# Side-chain replacements in a minibinder against p34

The target was alpha- and gamma-adaptin-binding protein p34, from Euteleosteomorpha.

Target sequence: MSASEDYEEQEDTATTVPSVLITSCDIGFNEQDLIKQILGTTSLPEPSKQEDTVVWYPWTINNKYYTADVSLCVVPSTYQMTSEIAQSMQAFIAYFDSTVKDGLERLSPWISVVEDLAPEVLILVCDRVCESGVSRHEAHQWCLAHAFELVELSPEDLPDEEGKSFCVLFFK

Starting minibinder: GRRRMSSIFYLLFLIIAAFLRFQGAKVKFERNDDDNTFTLTVDDETVTFDDDDDDDDDAAVIRRFNRFAARALARRRRQ

The predicted pose of the binder on its target:
């Protein structure tokens, strides 16, 4: 842990970079694909930091109107919150498996954690709702109960390629 | 029905709203499923997006959002 003594200066500034914590309760979900979609890239950038099972990716939002730095922090679903991440987390993203009826129950360990930390935004993500698993009505009611916003990455009526095009436009 | 606004755009919008709140802006957003609209209020300014409307000018919607965010950030710096 030889880098810790040089790293401490960043803790004391009023310019702390906000982070987005990303986790998945769907074993088959590839978080790297979501990161690439958010960044609007075809490949992952080099992580800005990697420690144990936690990976940080840098995200600079740069357009002709403003620039903002954000950190995307990817954690496993079994992650135990640390003070470092708790201090910087302003958004929480949880991906869930909508194809099984108990898909939302797998998020239960996170509910008390995010209630204590109260990030600015809580986001529930799936490819699309599934009437034989977690229906849109059920997901919406769960989100209302826990103050989450639902995002379906691939709703049945929207082509995947069109979604990727909007990411590019957003950062132009 | 096909949504006009990309689902990934909505995700990015939510993340940036959190960033604005972190910078001290009073950010409120509401989704109205009856009208298929999304409303963003930053401090005392409000903009509404029609999530169901295909106006063929997605770049203009994104520019409006980015300009709105830039004004909010500029106000925070003056305070």
């Amino acid at each position: 842990m030889s880098a810790s003594e040089d790293y401490e200066e960043q803790e004391d500034t009023a310019t702390t970079v906000p982070s987005v914590l990303i986790t998945s309760c769907d074993i088959g979900f590839n978080e790297q694909d979501l990161i690439k979609q958010i960044l609007g890239t075809t490949s992952l950038p080099e992580p800005s930091k990697q420690e144990d099972t936690v990976v940080w990716y840098p995200w600079t939002i740069n357009n002709k109107y403003y620039t903002a730095d954000v950190s995307l922090c990817v954690v496993p679903s079994t992650y135990q919150m640390t003070s470092e991440i708790a201090q910087s987390m302003q958004a929480f993203i949880a991906y869930f498996d909508s194809t099984v009826k108990d898909g939302l129950e797998r998020l239960s360990p996170w509910i008390s954690v995010v209630e204590d930390l109260a990030p600015e935004v809580l986001i529930l993500v799936c490819d699309r709702v599934c009437e034989s698993g977690v229906s849109r009505h059920e997901a919406h009611q769960w989100c209302l109960a826990h103050a989450f916003e639902l995002v379906e990455l691939s709703p049945e009526d929207l082509p995947d390629e069109e979604g990727k095009s909007f990411c590019v436009l957003f950062f132009k | 029905g096909r949504r006009r606004m990309s689902s990934i755009f909505y995700l990015l919008f939510l993340i940036i709203a959190a960033f604005l709140r972190f910078q001290g802006a009073k950010v409120k957003f509401e989704r109205n499923d009856d009208d298929n609209t999304f409303t963003l209020t930053v401090d005392d300014e409000t903009v509404t997006f029609d999530d169901d409307d295909d106006d063929d000018d997605d770049a203009a919607v994104i520019r409006r959002f980015n300009r709105f965010a830039a004004r909010a950030l500029a106000r925070r710096r003056r305070q």

All structures and binding changes described here were computed from predicted interfaces, and none was measured.

## Isoleucines in place of Arg4 and Ser7

A variant with isoleucine in place of both loop residue Arg4 and first-helix residue Ser7 underperformed in silico. Arg4 had made no lasting contact, but Ser7 had hydrogen-bonded to the backbone of target Glu152 and touched Leu153. Isoleucine cannot form that bond, a possible cause, although the replacements were not separated and the variant could not be placed reliably. The starting sequence remained the working design.

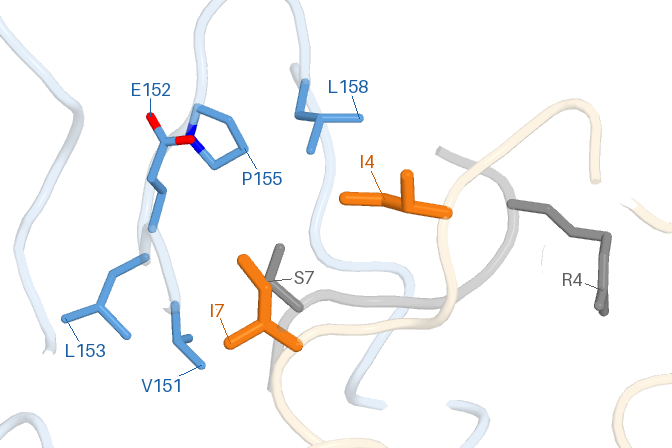
Isoleucines at binder positions 4 and 7, with target Glu152 and Leu153 shown; old side chains are gray, new ones orange and target residues blue. Here and below, any dashes link polar atoms that lie close in one sampled model; the discussion ignores those that don't recur across predictions.

## Valine in place of Arg4, tryptophan in place of Arg31

Predicted binding was stronger with valine in place of Arg4 and tryptophan in place of Arg31, on the first strand. Position 4 still had no steady partner. Arg31 had only grazed target Leu150, whereas the tryptophan lay against Phe170, and as the binder shifted, its Leu14 reached target Val121. Aromatic packing was a plausible benefit, but neither replacement was tested alone. Both entered the working design.

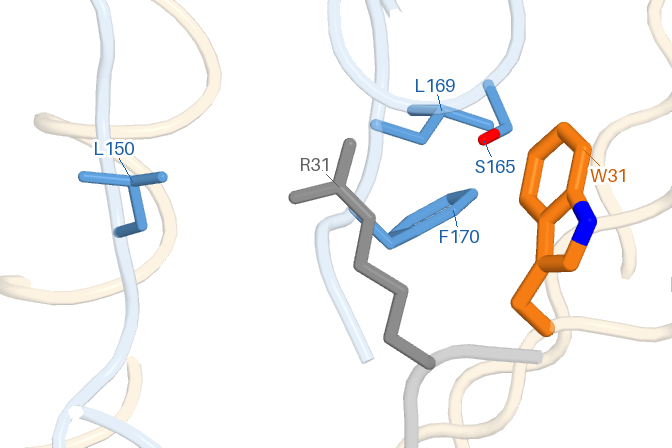
Tryptophan in place of binder Arg31, with target Leu150 and Phe170.

## Aspartate in place of Asn66

Aspartate in place of Asn66, in the second helix, was predicted to destabilize the complex. The asparagine had nestled among target Asn63, Tyr65 and Tyr66, hydrogen-bonding to Tyr66. Aspartate kept all this and added a bond to Asn63, so the contacts alone did not explain the loss. Partly burying a charge may have cost more than the bond returned. Asn66 stayed.

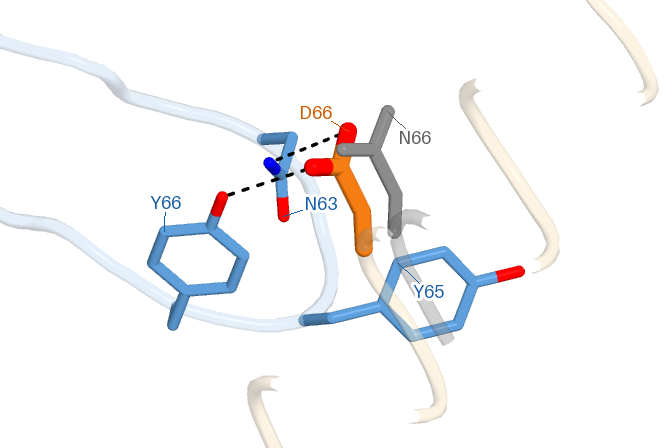
Aspartate in place of binder Asn66, with target Asn63, Tyr65 and Tyr66.

## Alanine in place of Arg67

With alanine in place of neighbouring Arg67, the design was expected to be a weaker binder. The long arginine had both leaned on target Tyr65 and hydrogen-bonded to it, while alanine scarcely reached it, which probably accounted for the decline. The binder also moved, losing among other contacts the bond from its Arg21 to the backbone of target Glu120. Arginine was retained.

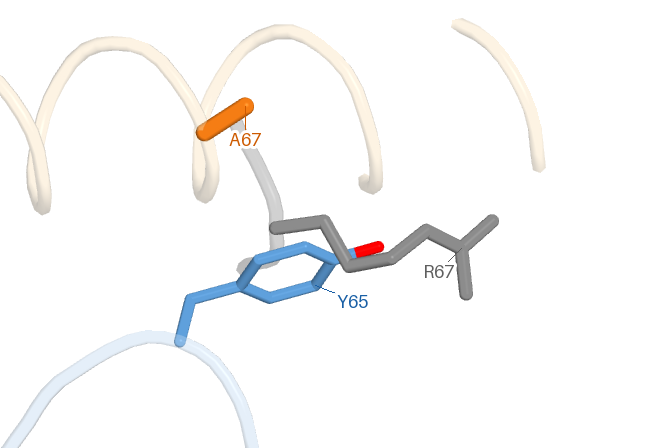
Alanine in place of binder Arg67, beside target Tyr65.

## Asparagine in place of Leu12

Asparagine in place of Leu12, in the first helix, was predicted to stabilize the complex. Leucine had rested against target Ile38 and Trp59. The similarly sized asparagine kept both neighbours and added a hydrogen bond to the Ile38 backbone, the likely source of the gain. In the adjusted pose, binder Ile16 reached target Trp59, while binder Phe22 left target Pro18 and Arg21 lost its backbone bond. Asn12 was carried forward.

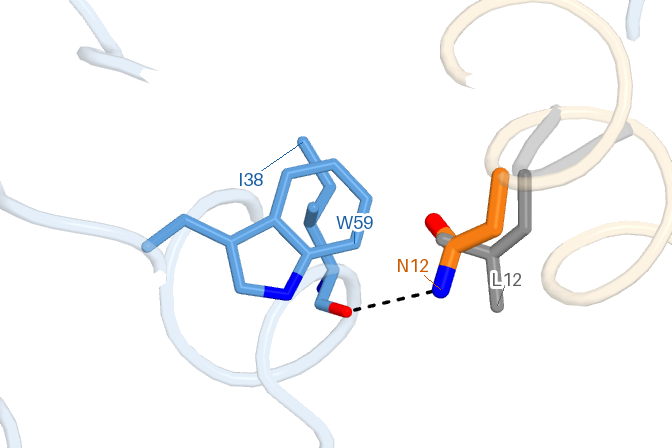
Asparagine in place of binder Leu12, with target Ile38 and Trp59.

## Valine in place of Arg63

The variant carrying valine in place of second-helix Arg63 underperformed in silico. Valine sat against target Tyr65, which the arginine had only brushed, so local packing offered no explanation. Its branched side chain suits helices poorly, and the accompanying shift took binder Ile16 off target Trp59; either may have contributed. The working design kept Arg63.

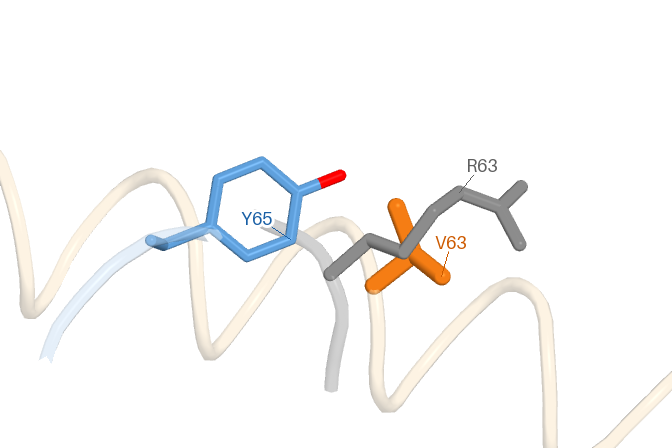
Valine in place of binder Arg63, beside target Tyr65.

## Glutamate in place of Arg3, leucine in place of Asn12

Glutamate in place of loop residue Arg3, together with leucine in place of Asn12, made predicted binding much weaker. Arg3 had lacked a steady partner, whereas the glutamate came close to target Asp157, presumably repelling it. Leucine touched target Phe170 and Phe171 as well as Ile38 and Trp59, but gave up the backbone bond. Leucine had already fared worse than asparagine here, so both replacements may have hurt. Neither was kept.

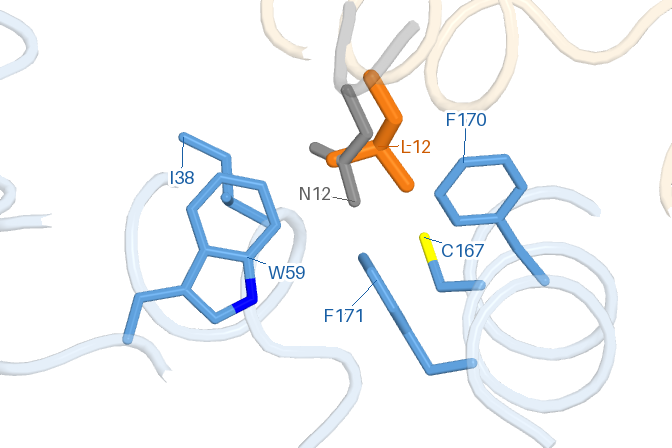
Leucine in place of binder Asn12, with target Ile38, Trp59, Phe170 and Phe171.

## Serine in place of Asn12, glutamine in place of Glu30

Serine in place of Asn12, paired with glutamine in place of first-strand Glu30, was predicted to destabilize the complex severely. Serine hardly met target Ile38 and preserved neither the hydrogen bond nor the Trp59 contact, suggesting that polarity without reach was insufficient. At position 30, only a marginal contact with target Phe171 disappeared. The serine was the likelier cause, though it was not isolated, and both were dropped.

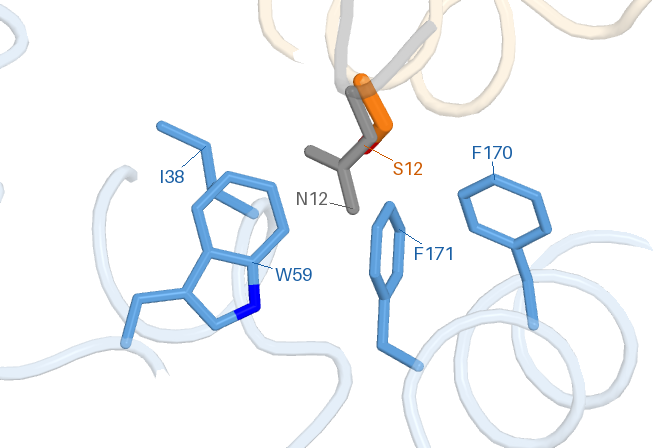
Serine in place of binder Asn12, with target Ile38 and Trp59.

## Leucine in place of Phe29, histidine in place of Leu73

A weaker binder was expected from leucine in place of first-strand Phe29 combined with histidine in place of second-helix Leu73. Neither residue at position 29 engaged the target consistently, and histidine lay on target Tyr66 as leucine had. These contacts left the result unexplained, although a more polar partner for the tyrosine or altered packing within the binder could have mattered. The working design was unchanged.

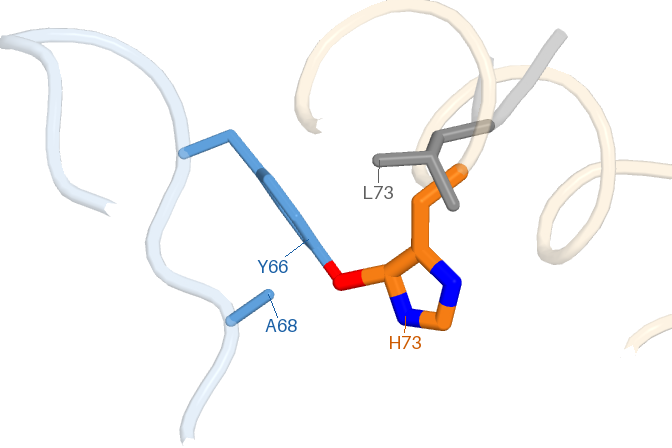
Histidine in place of binder Leu73, with target Tyr66 and Ala68.

## Leucine in place of Phe22

Predicted binding weakened with leucine in place of Phe22, toward the end of the first helix. Both side chains touched target Gln90, so no partner was lost. The smaller, nonaromatic leucine perhaps covered less of the surface there. It was not adopted.

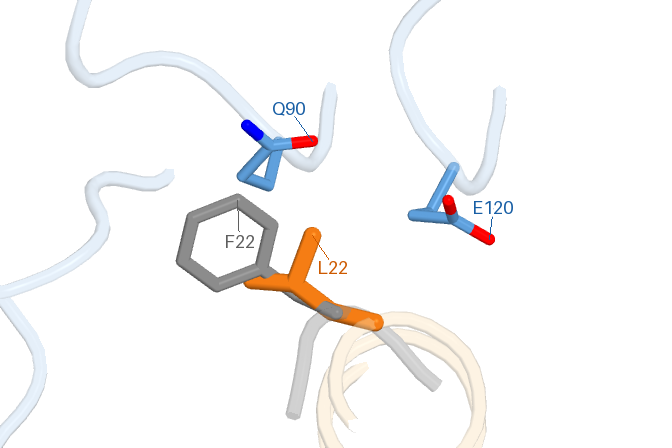
Leucine in place of binder Phe22, with target Gln90 and Glu120.

## Tryptophan in place of Phe22

With tryptophan in place of Phe22, the variant outperformed the working design in silico by a wide margin. The larger ring kept target Gln90 and also reached Pro18; proline often packs well against an aromatic face. Alongside the leucine result, this suggested that the site rewarded a broad ring. The binder resettled too, bringing its Leu11 onto target Val151, its Asp58 onto Ser165 and its Arg77 into a hydrogen bond with the Thr67 backbone. Trp22 joined the working design.

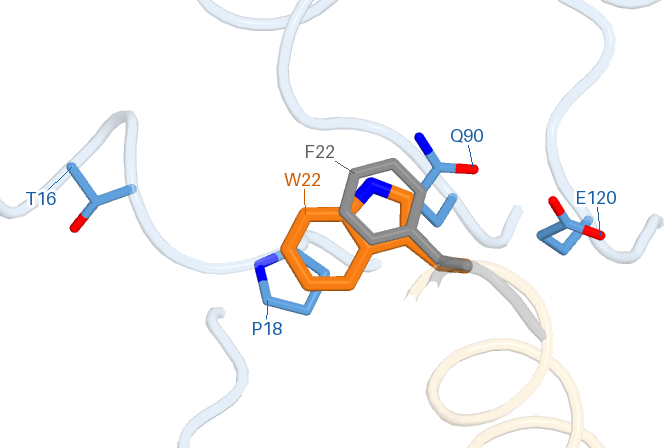
Tryptophan in place of binder Phe22, with target Pro18 and Gln90.

## Alanine in place of Asp33

Alanine in place of Asp33, in a binder loop, was predicted to destabilize the complex markedly. Aspartate had only skimmed target Lys172, and alanine had no steady partner, a small difference for so large an effect. The pose changed, pulling binder Asn12 out of its packing with target Ile38 and binder Arg63 away from Tyr65, so the damage may have been indirect. Asp33 remained.

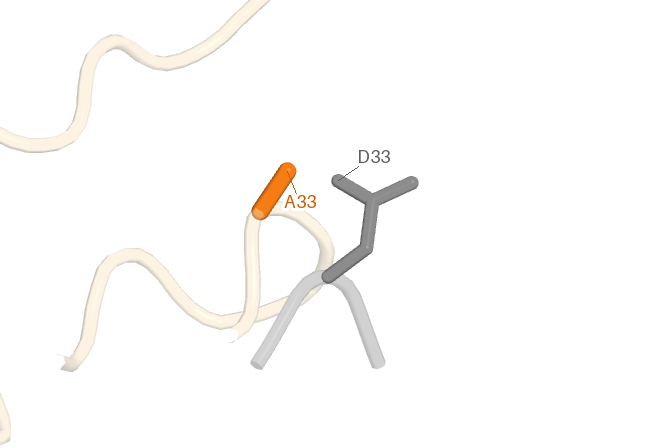
Alanine in place of binder Asp33, with the old binder laid onto the new pose and no target residue near enough to draw.

## Tyrosine in place of Phe19, arginine in place of Lys28

Tyrosine in place of first-helix Phe19, with arginine in place of first-strand Lys28, left predicted binding about the same. Tyrosine preserved the ring contacts with target Pro18 and Ala68 and extended to Val70, while position 28 had no steady contact before or after. Other contacts came and went without a net benefit, and the pair was not taken forward.

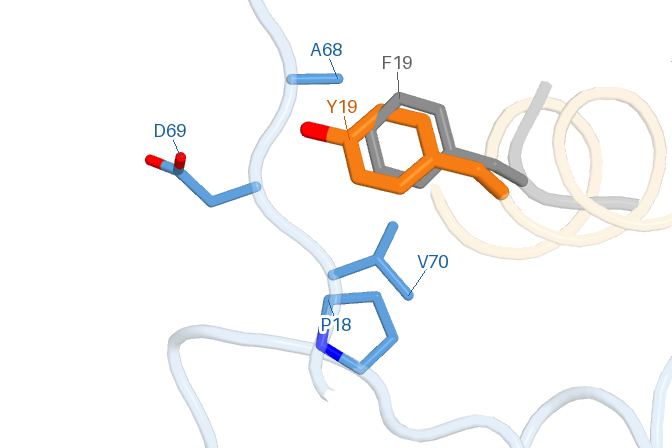
Tyrosine in place of binder Phe19, with target Pro18, Ala68 and Val70.

## Glutamate in place of Asp33

In silico, glutamate in place of Asp33 performed about as well as the working design. Like alanine, it lost the faint contact with target Lys172, so that contact was unlikely to explain alanine's penalty. The negative charge shared by aspartate and glutamate may have been what counted, through longer-range attraction or an effect on the loop. Aspartate was kept.

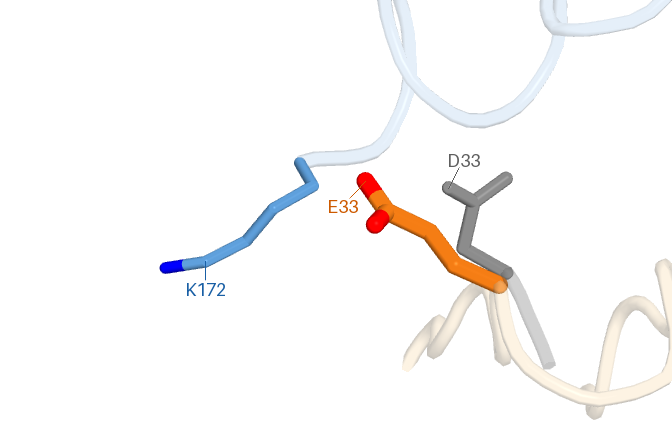
Glutamate in place of binder Asp33, with target Lys172.

## Arginine in place of Ala69

The design with arginine in place of second-helix Ala69 was expected to be a far weaker binder. Alanine had tucked against target Tyr66, but arginine found no steady partner. The binder shifted, separating its Tyr10, Asp58 and Arg63 from target Phe170, Ser165 and Tyr65, respectively. A long, charged side chain probably did not fit this close approach, and Ala69 stayed.

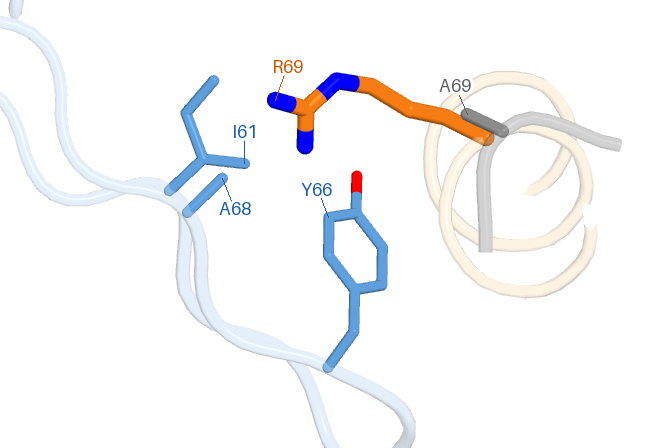
Arginine in place of binder Ala69, with target Ile61, Tyr66 and Ala68.

## Leucine in place of Ser7

Predicted binding was much weaker with leucine in place of Ser7. Serine had bonded to the backbone of target Glu152 while touching Leu153 and Phe170. Leucine is bulkier and lacks the hydroxyl, though no trustworthy pose emerged to show which mattered. The result echoed the earlier isoleucine variant, this time without a second replacement. Ser7 was retained.

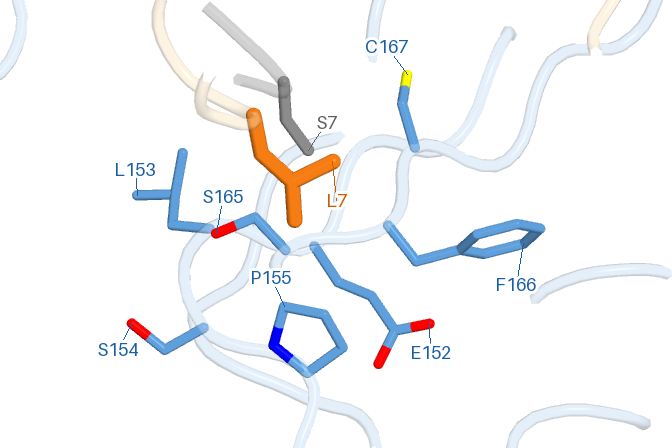
Leucine in place of binder Ser7, with target Glu152, Leu153 and Phe166.

## The resulting design

The best design carried valine in place of Arg4, asparagine in place of Leu12, tryptophan in place of Phe22 and tryptophan in place of Arg31. It far outperformed the starting design in silico, and its interface was predicted with confidence. In this model, binder Val4 touched target Ser165, and binder Trp31 lay against target Val168 and Lys172 rather than Phe170.

Final sequence: GRRVMSSIFYLNFLIIAAFLRWQGAKVKFEWNDDDNTFTLTVDDETVTFDDDDDDDDDAAVIRRFNRFAARALARRRRQ

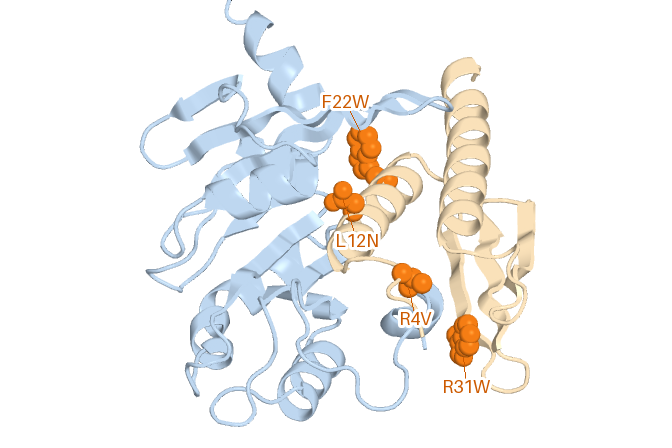
The whole final complex, with the target pale blue, the binder pale orange and side chains that differ from the start as orange spheres.

## What this target wants from a binder

The predictions favored a largely hydrophobic first helix, with binder Leu11, Leu14, Ile15 and Phe19 covering target Ile38, Ile123, Trp59 and Pro18, although the first three were never varied. Along that helix, they favored polar side chains able to reach the target's backbone: a small serine at position 7 for Glu152 and an asparagine at 12 for Ile38. The largest gain came from a broad aromatic ring at 22, spanning target Pro18 and Gln90. Tryptophan at 31 also looked useful, but was only assessed together with Val4.

On the second helix, the models preferred neutral Asn66, long Arg67 and small Ala69 against target Tyr65 and Tyr66, along with arginine over valine at 63. Loop position 33 did best with an acidic residue. They disfavored bulky hydrophobic residues at 7, a smaller side chain at 22, a negative charge at 66, arginine at 69 and possibly an acid near target Asp157. Extra contacts alone did not ensure stronger predicted binding.